# Mutating a minibinder against IscR

The target is the Fe-S cluster assembly transcriptional regulator IscR, from unclassified Gammaproteobacteria.

Target sequence: MKLTTKGRYAIIAMVDLAINSQLNPAPLKDISTRQSISLSYLEQLFSKLRQSGLVKSIRGPGGGYLLKKDPSSLNLLDIITAVDEKIDQTQCGGAMNCINDKPCLTHFIWTDLNSKINEYMREITLSDITLRKDVQNIIFLRENKNVSQNQRPKS

Starting binder sequence: DEDEAFEAARRLLRRLLRLYKREGPSAEAQRYFYKAFLEELQEIAGENENRRRFYAFIFLRALRRAQ

Predicted structure:
Amino acid sequence: MKLTTKGRYAIIAMVDLAINSQLNPAPLKDISTRQSISLSYLEQLFSKLRQSGLVKSIRGPGGGYLLKKDPSSLNLLDIITAVDEKIDQTQCGGAMNCINDKPCLTHFIWTDLNSKINEYMREITLSDITLRKDVQNIIFLRENKNVSQNQRPKS
Amino acid sequence: DEDEAFEAARRLLRRLLRLYKREGPSAEAQRYFYKAFLEELQEIAGENENRRRFYAFIFLRALRRAQ
Repeated sequence: MKLTTKGRYAIIAMVDLAINSQLNPAPLKDISTRQSISLSYLEQLFSKLRQSGLVKSIRGPGGGYLLKKDPSSLNLLDIITAVDEKIDQTQCGGAMNCINDKPCLTHFIWTDLNSKINEYMREITLSDITLRKDVQNIIFLRENKNVSQNQRPKS
Repeated sequence: DEDEAFEAARRLLRRLLRLYKREGPSAEAQRYFYKAFLEELQEIAGENENRRRFYAFIFLRALRRAQ
């Protein structure tokens, strides 16, 4: 099973925010450019993230979004729940009525799988993601590539 | 408490980055300010190793970008 586009983009946007908003608010336009997510879609995601208390908006010039919580305390389950992503491997949405309003013979298996997925997502914080060596290498490689392409003359 | 540490870490980032920029970027200045940041961060982050490592990464990145 895979996360929907909504959950995946929300996590990507929140990782970007954690990295890029520690000094100044990050405008959604900048996140949109860096992560190739449409600005209108980010506006929808961030409306839900703000309502859930995970981010705050700063109005005016130099404005954008900031995290409201320490990245070491913000887990993936918080983020996907905030954007109304539901991870459900049952056919009935957990209602115990998979077949003509009755539980199917394997309902408890899918319920157990949902619980394991949720627990996994709860264990991973934004800081955990940014501290992975492969993630940090990607960030630095992207920044070094831009420097190489824009190398200035010696003065 | 956690909010206080979060805000204190961000204030430290801004202060030391401003001083680094005034000093003038160099490899020696990077090493000096990174060490100073880690020392002050220890008091702010307490025993939360992930918090310390996160802000260390953010500051190192900011030093590199300020060159």

All structures and outcomes here are computed, so every statement about binding is a prediction rather than a measurement.

## 1. F57W

Problem: What happens when Phe57, in the binder's helix 3, becomes tryptophan?

Solution: Predicted binding is stronger, and this mutant becomes the working design. Phe57 lies against the target's Gln136, Ile139 and Phe140. Trp57 gives up Phe140 but reaches Ile19, so the larger ring probably covers this mostly hydrophobic patch better.

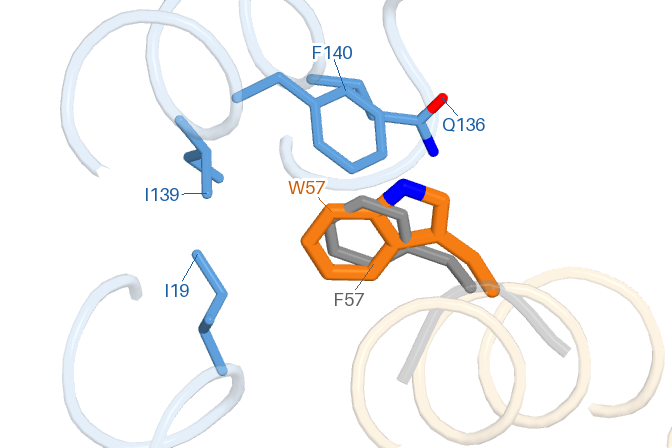
F57W, with the old side chain gray, the new one orange, and target Ile19, Gln136, Ile139 and Phe140 blue. Each close-up shows one of several predicted models, with close polar atoms joined by dashes; the text goes by what most predictions agree on, which may be fewer bonds.

## 2. R53I and R65Y

Problem: How does replacing these helix 3 arginines play out?

Solution: Predicted binding is far weaker, so Trp57 remains the only adopted change. Binder Arg53 rests on target Leu131, and Arg65 forms a salt bridge with target Glu143. Tyrosine cannot supply that charge, but the mutant has no reliable modelled placement, leaving the cause uncertain.

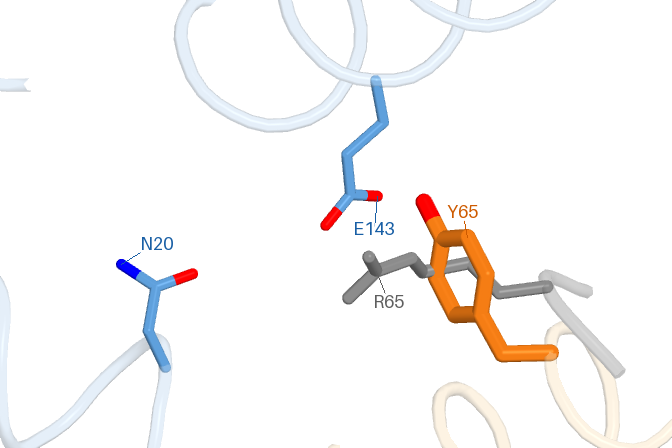
R65Y beside target Asn20 and Glu143.

## 3. R53K and F54M

Problem: What do lysine and methionine do at these neighboring helix 3 positions?

Solution: They make predicted binding much weaker and are dropped. Lys53 still meets target Leu131. Binder Phe54 fits among target Ala18, Gln22, Pro71, Ser127 and Thr130, whereas Met54 retains only Pro71 and Ser127. A flexible chain may fill this pocket less well than a ring, though neither mutation is isolated.

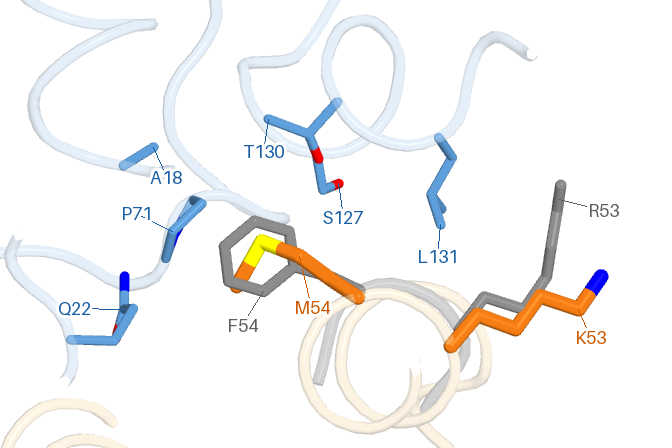
F54M and R53K with target Ala18, Gln22, Pro71, Ser127, Thr130 and Leu131.

## 4. E2P and R61K

Problem: What follows from proline near the binder's N-terminus and lysine in helix 3?

Solution: The mutant is set aside with far weaker predicted binding. Pro2 loses Glu2's hydrogen bond to target Ser73. Lys61 keeps the salt bridge to target Glu143 but not Arg61's hydrogen bonds to Asn20 and the Ile19 backbone. The binder also shifts, losing Arg65's salt bridge. Positive charge alone may not replace arginine's branched, hydrogen-bonding tip.

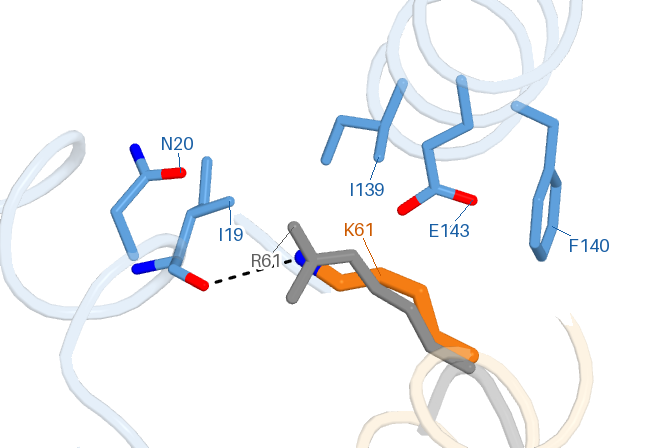
R61K near target Ile19, Asn20 and Glu143.

## 5. R61N and R65H

Problem: How do shorter polar residues fare near the end of helix 3?

Solution: Predicted binding is much weaker, and the working design stands. Asn61 only grazes target Ile19 and Glu143, while His65 offers Glu143 a hydrogen bond in place of a salt bridge. A new salt bridge from binder Glu7 to target Lys56 apparently cannot compensate.

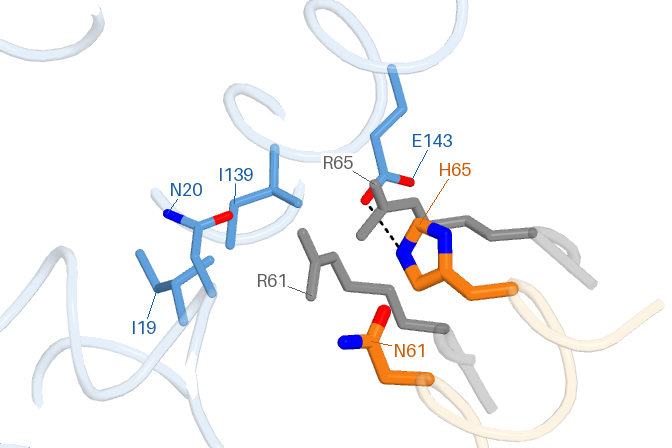
R61N and R65H near target Ile19, Asn20 and Glu143.

## 6. F6Y

Problem: What does adding a hydroxyl to Phe6 in helix 1 do?

Solution: Predicted binding is about the same, so Phe6 stays. Both rings lie along target Leu67, Lys69, Asp70 and Pro71, and the hydroxyl finds no hydrogen-bond partner on the target. The shared ring seems to do the work.

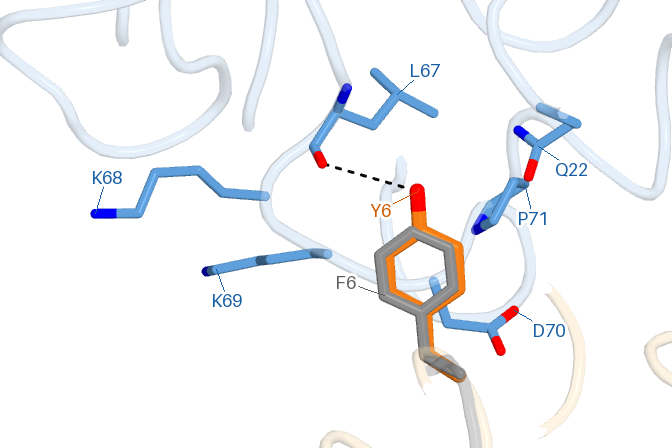
F6Y against target Leu67, Lys69, Asp70 and Pro71.

## 7. R14Y and Y55I

Problem: What comes of tyrosine in helix 1 together with isoleucine in helix 3?

Solution: The result is weaker predicted binding, and neither mutation is kept. Tyr14 still touches target Leu23 but lacks Arg14's hydrogen bond to its backbone. Ile55 makes no lasting target contact, whereas Tyr55 hydrogen-bonds to target Gln22. Either loss could contribute.

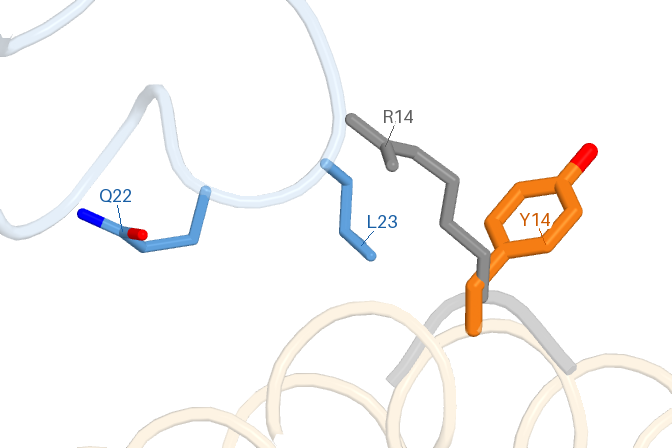
R14Y beside target Gln22 and Leu23.

## 8. R61E

Problem: What is the effect of reversing the charge at binder position 61?

Solution: Far weaker predicted binding rules this mutant out. No dependable complex emerges, but glutamate cannot donate Arg61's hydrogen bonds and would probably repel target Glu143. This single mutation supports the view that Arg61 is an anchor.

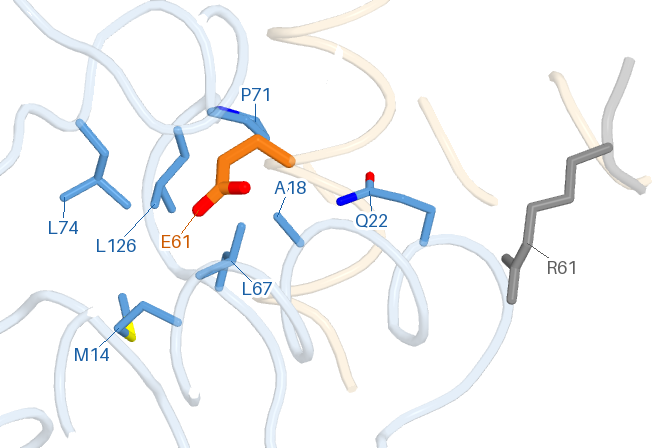
R61E laid onto the earlier pose, with target residues including Ala18, Gln22 and Pro71.

## 9. R51N and R64M

Problem: How does the binder respond to neutral residues at these helix 3 positions?

Solution: Predicted binding becomes much weaker, and both arginines stay. Binder Arg51 forms a salt bridge with target Asp70, while Arg64 only brushes target Phe140. The mutant's placement is too uncertain to show which mutation matters.

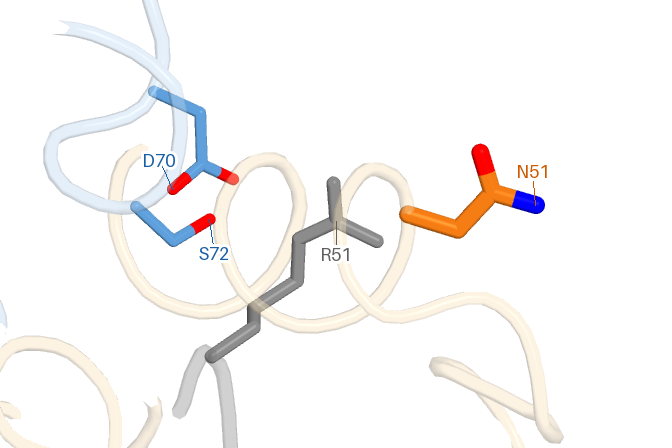
R51N laid onto the earlier pose, near target Asp70 and Ser72.

## 10. F54E

Problem: What happens when glutamate replaces the binder's Phe54?

Solution: This mutant is rejected, its predicted binding far weaker. Glu54 gains hydrogen bonds to target Ser127 and Thr130 but loses Ala18 and Gln22, and binder Trp57 and Ile58 both leave target Ile19. The new bonds probably cannot repay the lost packing and the cost of burying a charge. As with methionine, the pocket seems to prefer the ring.

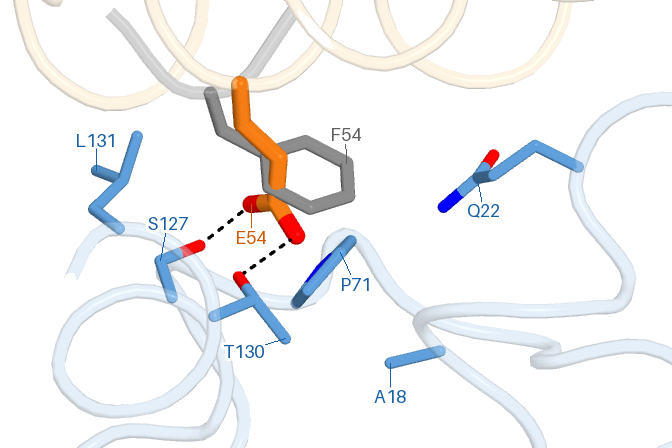
F54E among target Ala18, Gln22, Pro71, Ser127, Thr130 and Leu131.

## 11. Y55N and R64G

Problem: What do asparagine and glycine bring to helix 3?

Solution: Predicted binding is far weaker, leaving the working design unchanged. Asparagine may be too short to reach target Gln22 as Tyr55 does, and glycine tends to destabilize helices. Without a trustworthy modelled complex, both ideas remain guesses.

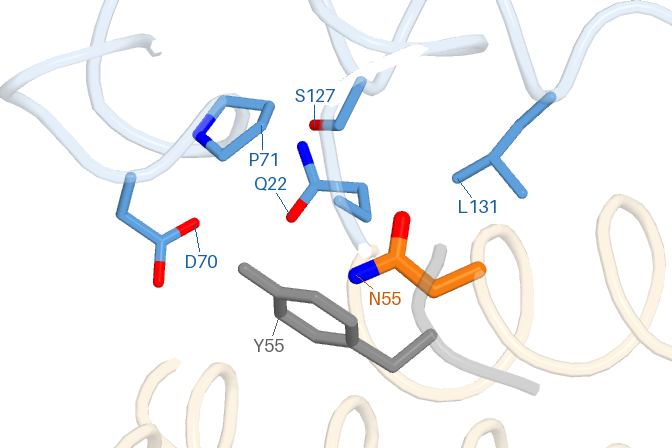
Y55N laid onto the earlier pose, near target Gln22, Asp70 and Pro71.

## 12. L17E and R53A

Problem: How does glutamate in helix 1 combine with alanine in helix 3?

Solution: The pair gives much weaker predicted binding and is discarded. Yet binder position 17 still touches target Leu23, and position 53 still touches target Leu131. The contacts do not explain this result.

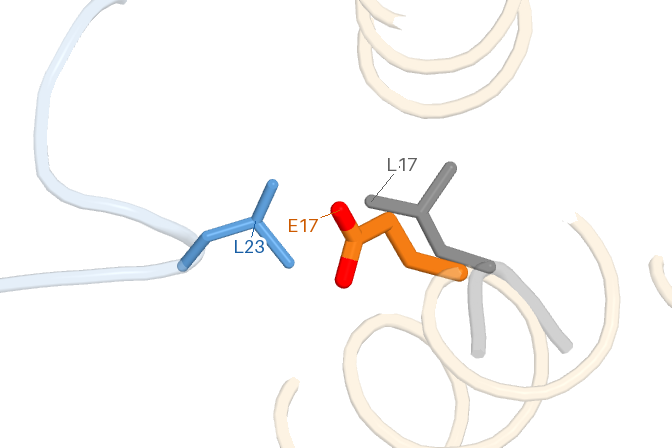
L17E beside target Leu23.

## 13. N50S and R53F

Problem: What do these mutations near the start of helix 3 do?

Solution: Predicted binding is far weaker, so neither is adopted. Binder Asn50 hydrogen-bonds to target Asp128 and, like Arg53, contacts Leu131. The mutant cannot be placed reliably. Every replacement of Arg53 so far has fared poorly, but always alongside another mutation.

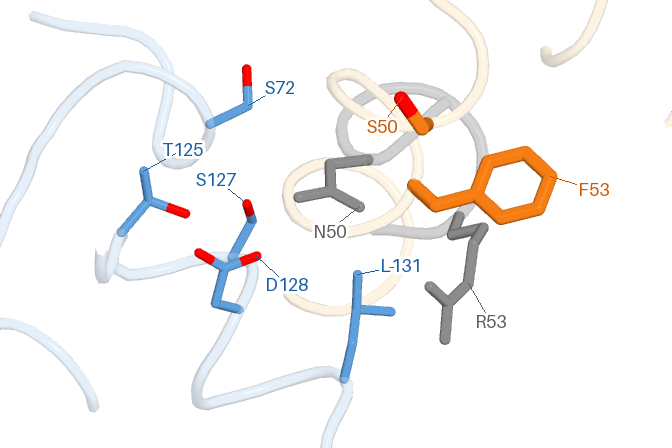
N50S and R53F laid onto the earlier pose, near target Ser127, Asp128 and Leu131.

## 14. Y55H

Problem: How does histidine compare with tyrosine at binder position 55?

Solution: Predicted binding is essentially unchanged, and Tyr55 is retained. His55 hydrogen-bonds to target Asp70 instead of Gln22, while binder Phe6 and Leu13 pick up contact with Gln22. A polar ring can apparently serve here with either partner.

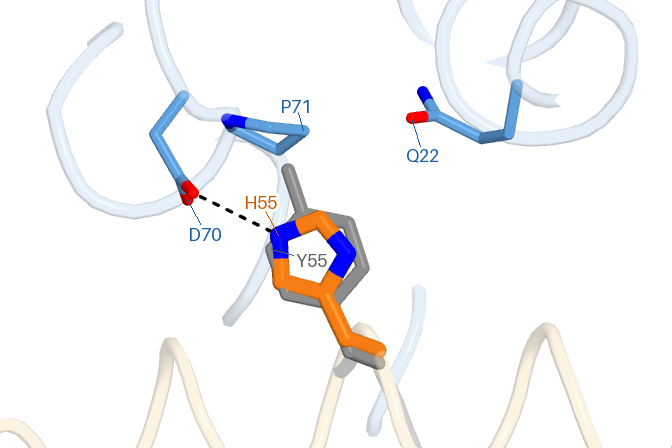
Y55H near target Gln22, Asp70 and Pro71.

## 15. L17H and R51L

Problem: What results from histidine in helix 1 and leucine in helix 3?

Solution: Predicted binding is stronger, and both mutations join Trp57 in the working design. His17 contacts target Leu23, as Leu17 does. Leu51 gives up the salt bridge to target Asp70 and only skims Asp70 and Ser72, so that bridge is dispensable here.

Meanwhile, binder Leu13 gains contact with target Gln22. Binder Arg10 moves its backbone hydrogen bond from target Gln22 to Leu67, despite nearing the like-charged Lys56. Helix 1 may sit better, but neither mutation can be credited alone.

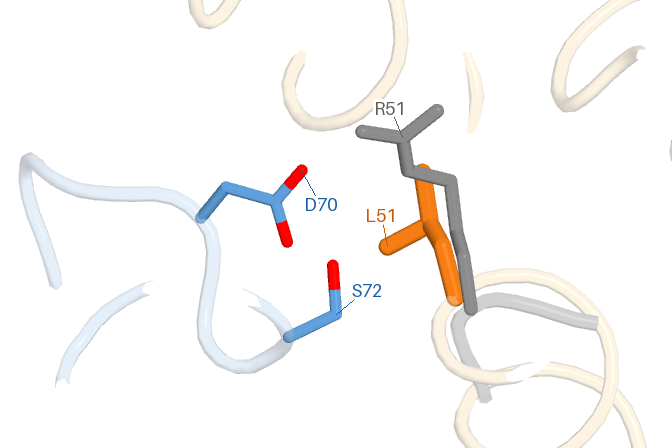
R51L near target Asp70 and Ser72.

## 16. N50L and A62E

Problem: How do these helix 3 mutations affect the updated working design?

Solution: Predicted binding is much weaker, and both are dropped. Binder Asn50 now only lightly touches target Ser72, Ser127, Asp128 and Leu131, while Ala62 grazes Leu23. Such faint contacts do not explain the decline, and the mutant has no credible modelled placement.

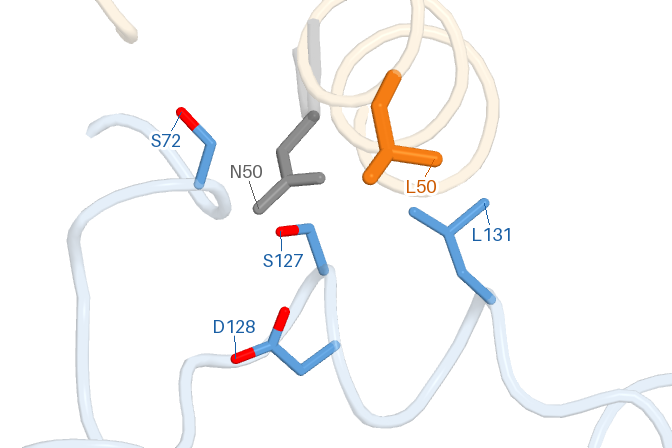
N50L laid onto the earlier pose, near target Ser72, Ser127, Asp128 and Leu131.

## What IscR wants from a binder

The best design carries L17H, R51L and F57W. Its modelled interface is confident, and its predicted binding is far stronger than the starting binder's.

Final sequence: DEDEAFEAARRLLRRLHRLYKREGPSAEAQRYFYKAFLEELQEIAGENENLRRFYAWIFLRALRRAQ

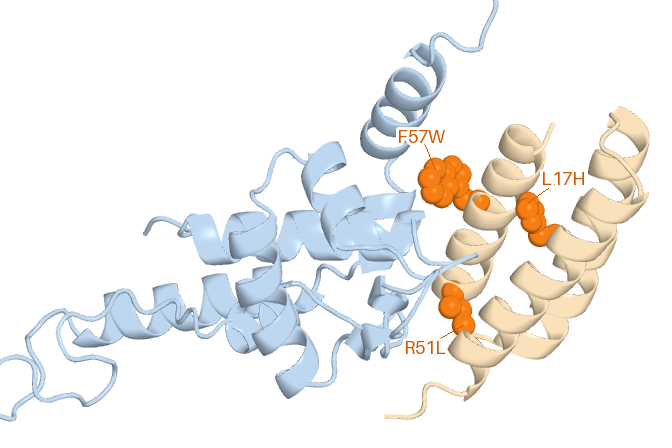
The final complex, with the target pale blue, the binder pale orange and the changed side chains as orange spheres.

On binder helix 3, the predictions favor phenylalanine at 54, filling the pocket around target Ala18, Gln22 and Pro71, and tryptophan at 57, joining Ile58 against target Ile19. They favor arginine at 61, linking the target's Ile19 backbone, Asn20 and Glu143, with binder Arg65 also pairing with Glu143. Position 55 accepts tyrosine or histidine.

On helix 1, they favor an aromatic ring at 6 along the target's Leu67 to Pro71 stretch, and Arg14 bonding to the backbone at target Gln22 and Leu23. Binder His17 and Leu51 are supported only as a pair.

The predictions most clearly disfavor glutamate at binder positions 54 and 61. They also suggest caution in replacing Asn50, Arg53, Arg64 or Arg65, although those positions change only in double mutants.